The binder covered a mixed surface on a bacterial CENP-V/GFA domain-containing protein: hydrophobic strand residues, neighbouring loops with exposed backbone, scattered charges, and a leucine-rich stretch near the C-terminus.

Target sequence: MIERVATCRCGQLTATCRGEPVRVSVCHCLACQKRTGSAFGAQARWADDNVALSGNAKEWARTADSGNRITYRFCPECGSTVTYTIENWPGVTALPYGAFAGTDMPAPGFSVYDDRRHPWVDILGDDVKRSTSEGARKQPSLDLLGKKD

Starting design, a 94-residue minibinder: QEVLSEKELVVFFIKSIQALKNVLAENPNDKKELRKVVNKIYKKAKSISGSFSDKFDKKFLKKIKKALKKGDKKSVKELISFMENALEEMGYAV

Modelled complex:
């Protein structure tokens, strides 16, 4: 099984990710732009039990606009975030796509908040699933769950 | 037979998607290996069928059975997409 290693800028904090990511996405929302200091956010997600941290990490937590707690793990020596988790998304660890710089990471399969995308940005690929802020605000359908009566 | 909570169903879909993506990356043209992974998902899906509505269960099992029969990259990718859509419908997209 292939492994990919996310690293902080200085190299002391690493996350070893076993197997393929569950999801690789680009998010154009304004919060992700501000969070990353870039034209868009890009992240990959693995199942928790396939992510192993090594090195010294500090945690930092905040409440997102959604009300969810987000816990970031970052390198105290260089400040780079290597992982983060979202309280209400069980079983996955997210990693900044850029923490895999210099590796053979797969291209994004999702481009979300596309209506917030800068006009000079284009996420290439016929298979990329694209959505807007309106699609992201749709209430979840629970038609898939069994009846509880 | 087992009935999973919503959070447990999310984990089931996440782990299933990761397993399918792994086998596609490692053995994309190996019908036997593709079908082996799909069969593990099939067995679990049947054991937890009480967790799904009848409509969803029928659609899900149909998609799994297609991937079992064909054992090819296309049908496995379609199964992945089906489960990604299920996660989105449960509010777990991004």
């Amino acid at each position: 099984m292939i492994e990919r290693v996310a690293t902080c800028r200085c190299g002391q904090l690493t996350a070893t990710c076993r197997g393929e990511p569950v999801r690789v996405s680009v998010c154009h929302c304004l919060a992700c732009q501000k969070r990353t200091g870039s034209a868009f956010g890009a992240q990959a997600r693995w199942a928790d039990d396939n992510v192993a941290l090594s090195g010294n990490a500090k945690e930092w937590a905040r409440t997102a606009d959604s009300g969810n707690r987000i816990t970031y793990r970052f390198c105290p020596e260089c400040g780079s975030t290597v992982t983060y988790t979202i309280e209400n998304w069980p079983g996955v660890t997210a990693l900044p796509y850029g923490a895999f710089a210099g590796t053979d990471m797969p291209a994004p399969g999702f481009s979300v908040y596309d209506d917030r995308r800068h006009p000079w940005v284009d996420i290439l690929g016929d298979d990329v699933k694209r959505s807007t802020s309106e699609g992201a605000r749709k209430q979840p359908s629970l038609d898939l769950l069994g009846k509880k009566d | 037979q087992e009935v999973l909570s919503e959070k447990e169903l999310v984990v089931f879909f996440i782990k299933s998607i990761q397993a399918l993506k792994n086998v596609l990356a490692e053995n994309p043209n190996d019908k036997k290996e593709l079908r082996k992974v799909v069969n593990k998902i099939y067995k679990k899906a049947k054991s937890i069928s009480g967790s799904f509505s009848d409509k969803f269960d029928k659609k899900f099992l149909k998609k799994i059975k297609k991937a079992l029969k064909k054992g090819d990259k296309k049908s496995v990718k379609e199964l992945i997409s089906f489960m990604e859509n299920a996660l989105e419908e449960m509010g777990y997209a991004v």

At the start, the binder's first helix lay across target V22, A47, P90 and V92, its fourth helix met target F110 and K129, and its tail reached target R23 and R45. Below, target residues are labelled as such, and all others belong to the binder. All structures and outcomes were computed, and none was measured experimentally.

## Candidate 1: I14V and V94Q

Under I14V and V94Q, predicted affinity for the target went up. In helix 1, the smaller valine kept isoleucine's contacts with target V22, A47 and V92. At the C-terminus, Q94 retained backbone hydrogen bonds to target R23 and R45 and added another to target S25. The salt bridge to target K129 also passed from E84 to E88. Neither change could be credited separately, and both were carried forward.

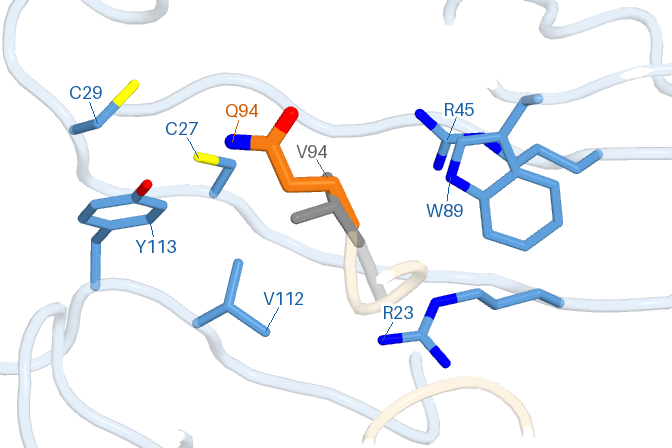
V94Q near target R23, R45 and V112, with the old side chain gray, the new one orange and target residues blue. Here and below, any dashes link polar atoms that lie close in one sampled model; the description keeps to bonds found in a majority of the models.

## Candidate 2: V14M

The thing to know about V14M is that it weakened the modelled interaction. Methionine still met target V22 and V92 but exchanged target A47 for W89, while N22 lost target M1. The long, unbranched side chain may have fitted this hydrophobic patch less neatly. Valine stayed.

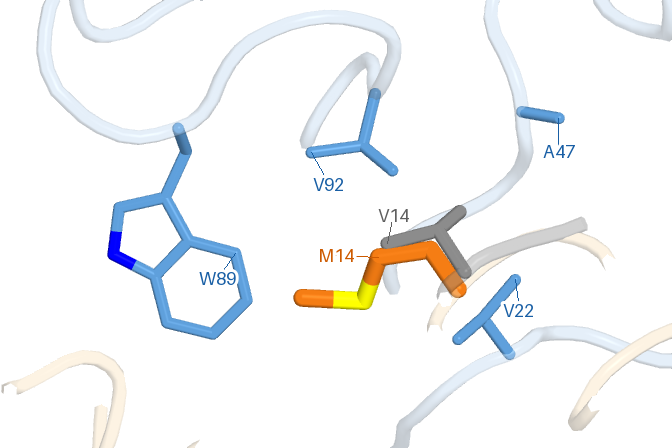
V14M among target V22, A47, W89 and V92.

## Candidate 3: E6K, N22T and A93G

Against the target, the variant with E6K, N22T and A93G was predicted to perform better than the running best. In helix 1, T22 kept the hydrogen bond to the backbone of target E20 and leaned on target G19 instead of M1, while nearby E26 engaged target I2. Position 6 had no steady contact before or after, and G93 preserved the tail's backbone bond to target R23. Better seating of the helix end was plausible, though no change was isolated. All three were kept.

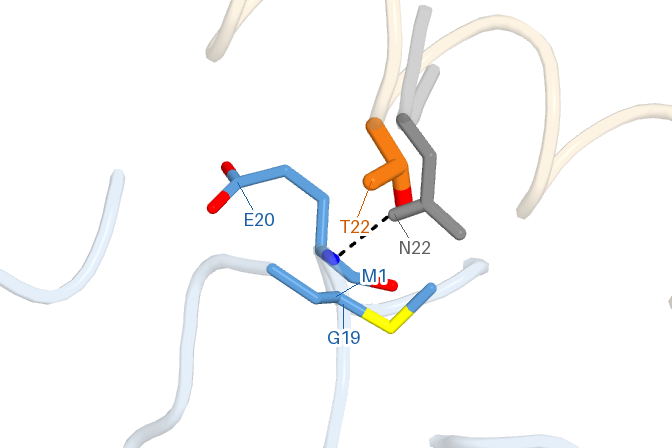
N22T beside target M1, G19 and E20.

## Candidate 4: V11K, A86V and E89K

Together, V11K, A86V and E89K seemed to do nothing to predicted binding. K11 in helix 1 firmed up a glancing contact with target P90 and G91, as V86 in helix 4 did with target L144. Position 89 remained peripheral, and N85 lost its hydrogen bond to target K129, perhaps offsetting the added packing. None was kept.

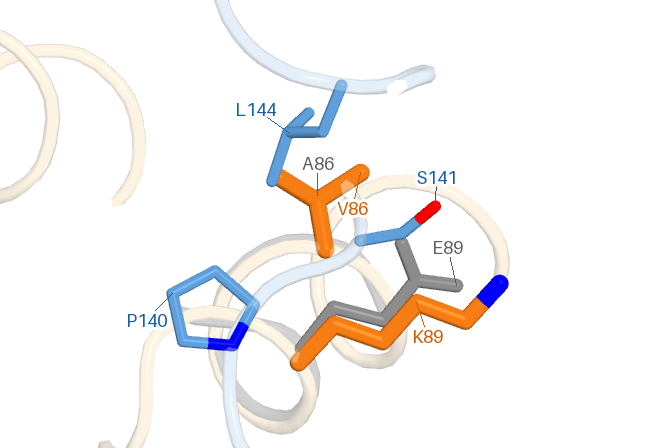
E89K and A86V with target P140, S141 and L144.

## Candidate 5: V14I and G93Y

The variant with V14I and G93Y was expected to leave the binder about as able to bind as the running best. Isoleucine added target W89 to valine's contacts, and Y93 reached target A136 while keeping the backbone bond to target R23. The extra contact brought no evident benefit, and both changes were dropped.

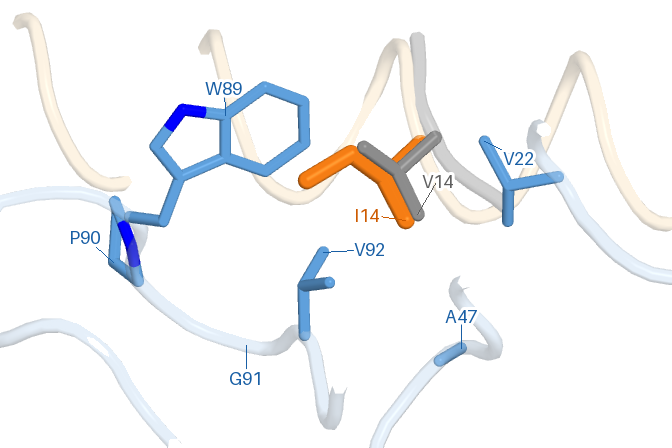
V14I among target V22, A47, W89 and V92.

## Candidate 6: E88I

What E88I did to predicted binding, relative to the running best, was improve it. This helix 4 glutamate had formed a salt bridge with target K129, whereas isoleucine rested against target F110. Covering an aromatic ring was probably worth more than a charge pair competing with water. Target K129 also gained contacts with S81 and E84, although G93 lost its bond to target R23. E88I was carried forward.

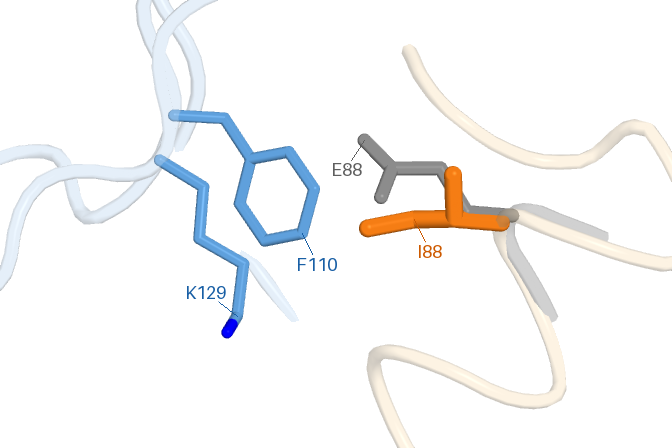
E88I beside target F110 and K129.

## Candidate 7: V10F, F52V and Y92L

Under V10F, F52V and Y92L, computed affinity went down. F10 in helix 1 added target W89 to its contact with target P90, and loop residue V52 settled against target L145. In the tail, however, Y92 had lain along target N88, W89 and P90 and hydrogen-bonded with target R23 and N88, while leucine only grazed target N88. That loss was the likeliest cause, though not an isolated one. The set was discarded.

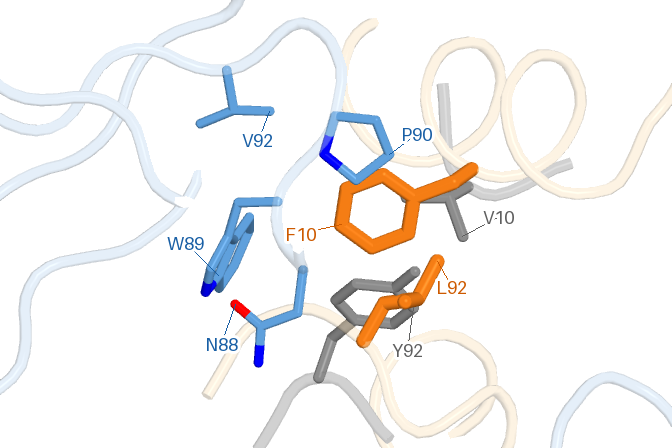
Y92L and V10F with target N88, W89, P90 and V92.

## Candidate 8: V14L and G91V

The thing to know about V14L with G91V is that the pair greatly weakened the predicted interaction. Leucine lost valine's contact with target A47. Position 91, previously just brushing target P140, now pressed against target N88 and W89, and Q18 lost its bond to target E20. Glycine permits backbone shapes that valine resists, so the tail may have been distorted, but the two effects were not separated. Neither change was kept.

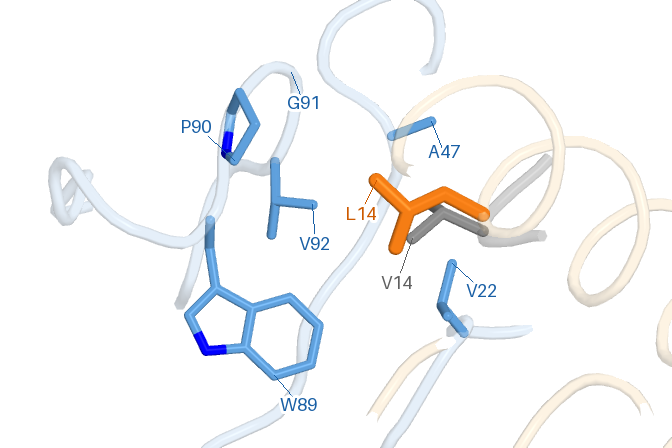
V14L among target V22, A47, W89 and V92.

## Candidate 9: K59R and N85D

The variant with K59R and N85D was predicted to perform on par with the running best. In helix 4, D85 turned a hydrogen bond with target K129 into a salt bridge and reached target Q139. In helix 3, R59 skimmed target S141 and L142, where lysine had made no steady contact. Backbone bonds to target S141 and G146 disappeared, possibly cancelling any gain. The running best stood.

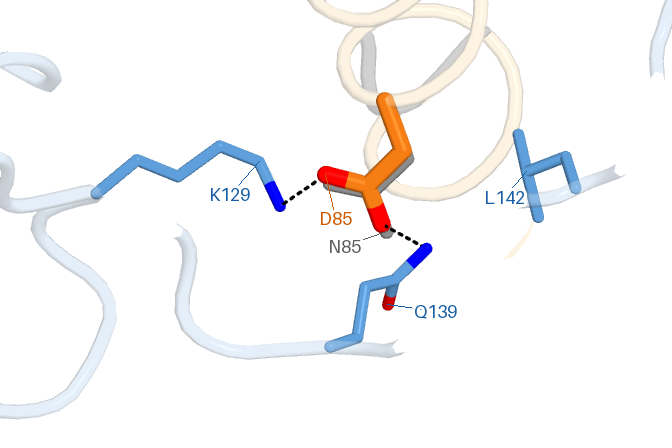
N85D near target K129, Q139 and L142.

## Candidate 10: V14L, F56M and Q94M

The changes V14L, F56M and Q94M seemed to make little difference to modelled binding. L14 traded target A47 for W89, M56 in helix 3 kept phenylalanine's contact with target L144, and M94 preserved its backbone bonds while adding target C27. None was retained. Leucine's tolerance here suggested that G91V had driven the decline in candidate 8, and that losing target A47 did not fully explain V14M.

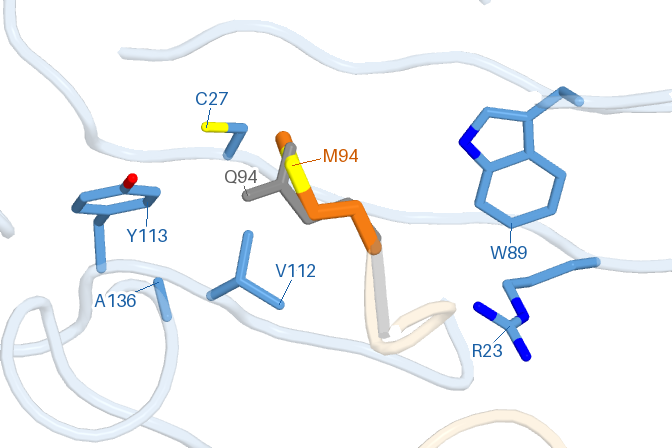
Q94M near target R23, C27 and V112.

## Candidate 11: K21R, K65R and E89A

With K21R, K65R and E89A, the binder was expected to be about as able to bind as before. R21 in helix 1 stayed against target E20 and V22, moving its hydrogen bond from the backbone of target V22 to that of target P21. Position 65 in helix 3 remained outside the interface. A89 kept the backbone bond to target S141, which needs no glutamate side chain. The changes were not adopted.

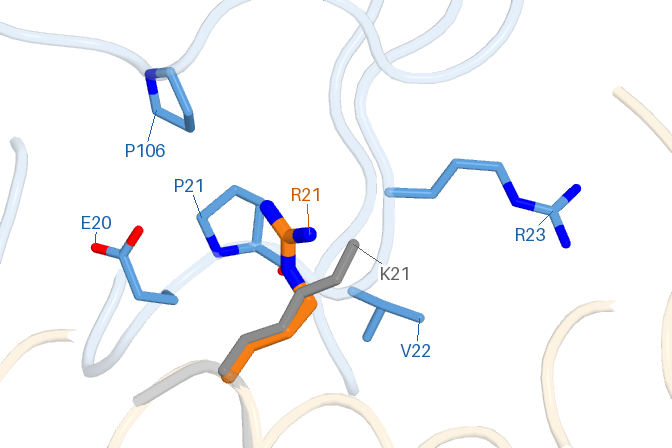
K21R beside target E20, P21 and V22.

## Candidate 12: F56Y

What F56Y did to predicted binding was essentially nothing. Either ring lay against target L144, and the added hydroxyl found no partner on the target. Phenylalanine stayed.

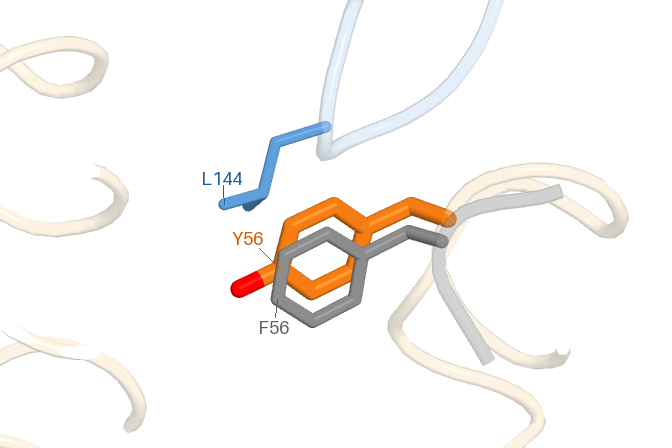
F56Y beside target L144.

## Candidate 13: K7R and Q18K

Under K7R and Q18K, both in helix 1, predicted affinity fell sharply. The binder could not be placed reliably, so its new contacts were unknown. K7 had touched target P90, while Q18 had nestled against target V22 and W46 and hydrogen-bonded to the backbone of target R18, E20 and A47. Lysine cannot both donate and accept hydrogen bonds as an amide does, making Q18K the stronger suspect without clearing K7R. Both were rejected.

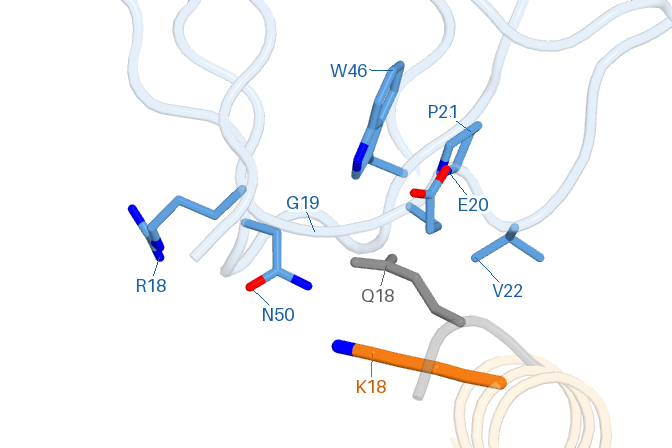
Q18K among target R18, E20, V22 and W46.

## Candidate 14: S51G and Y92D

The thing to know about S51G with Y92D is that the computed interaction became far weaker. The binder shifted, and G51 at the end of helix 2 lost the backbone bond to target G146. D92 gave up tyrosine's hydrogen bonds and barely reached target N88 and W89. As with leucine, the missing ring offered a likely explanation, though S51G may have contributed. Neither was kept.

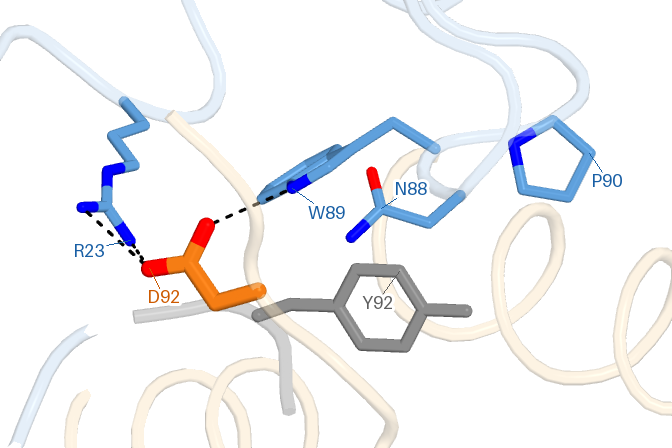
Y92D near target R23, N88, W89 and P90.

## Candidate 15: K44R, M83I and G93P

Against the target, the variant with K44R, M83I and G93P was predicted to perform worse than the running best. Positions 44 and 83, in helices 2 and 4, had no steady target contact in either form. P93 replaced glycine's faint contacts with a backbone bond to target R23 and packing against target W89, while S81 and E84 lost target K129. The contacts did not establish which change was responsible, and the set was dropped.

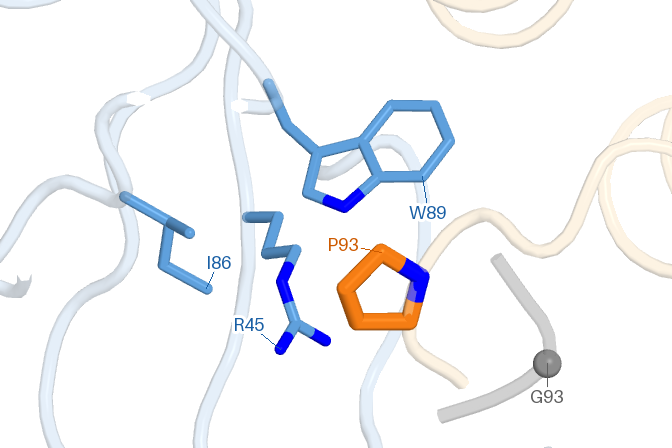
G93P near target R45, I86 and W89, with the old binder laid onto the new pose.

## What the predictions favored

The overall best was candidate 6, carrying E6K, I14V, N22T, E88I, A93G and V94Q. It was predicted to bind far better than the start, with a confidently modelled interface.

Final sequence: QEVLSKKELVVFFVKSIQALKTVLAENPNDKKELRKVVNKIYKKAKSISGSFSDKFDKKFLKKIKKALKKGDKKSVKELISFMENALIEMGYGQ

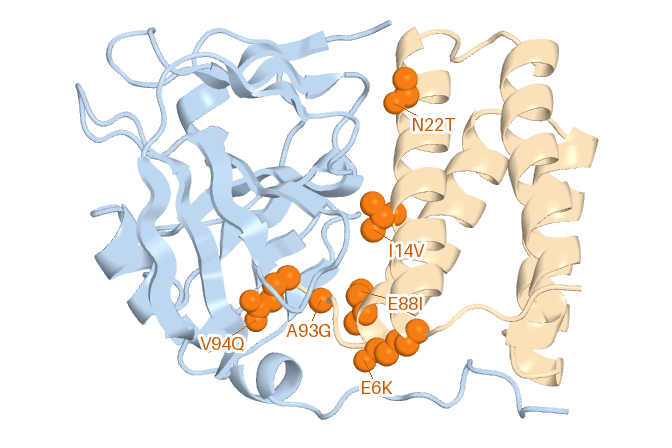
The final complex, with the target pale blue, the binder pale orange and side chains that differ from the start as orange spheres.

Along helix 1, the predictions favored a compact, branched hydrophobic residue at 14 against target V22, A47 and V92, and glutamine at 18 to bond with the target's backbone. Elsewhere they favored isoleucine at 88 against target F110, polar neighbours around target K129, and tyrosine at 92 along target N88 to P90. Position 56 accepted several largely hydrophobic side chains against target L144, while 89 and 94 bonded through their backbones and tolerated substitution.

The predictions argued directly against methionine at 14. They also disfavored lysine at 18, valine at 91, leucine or aspartate at 92, and possibly proline at 93, although each of those was seen only alongside other changes.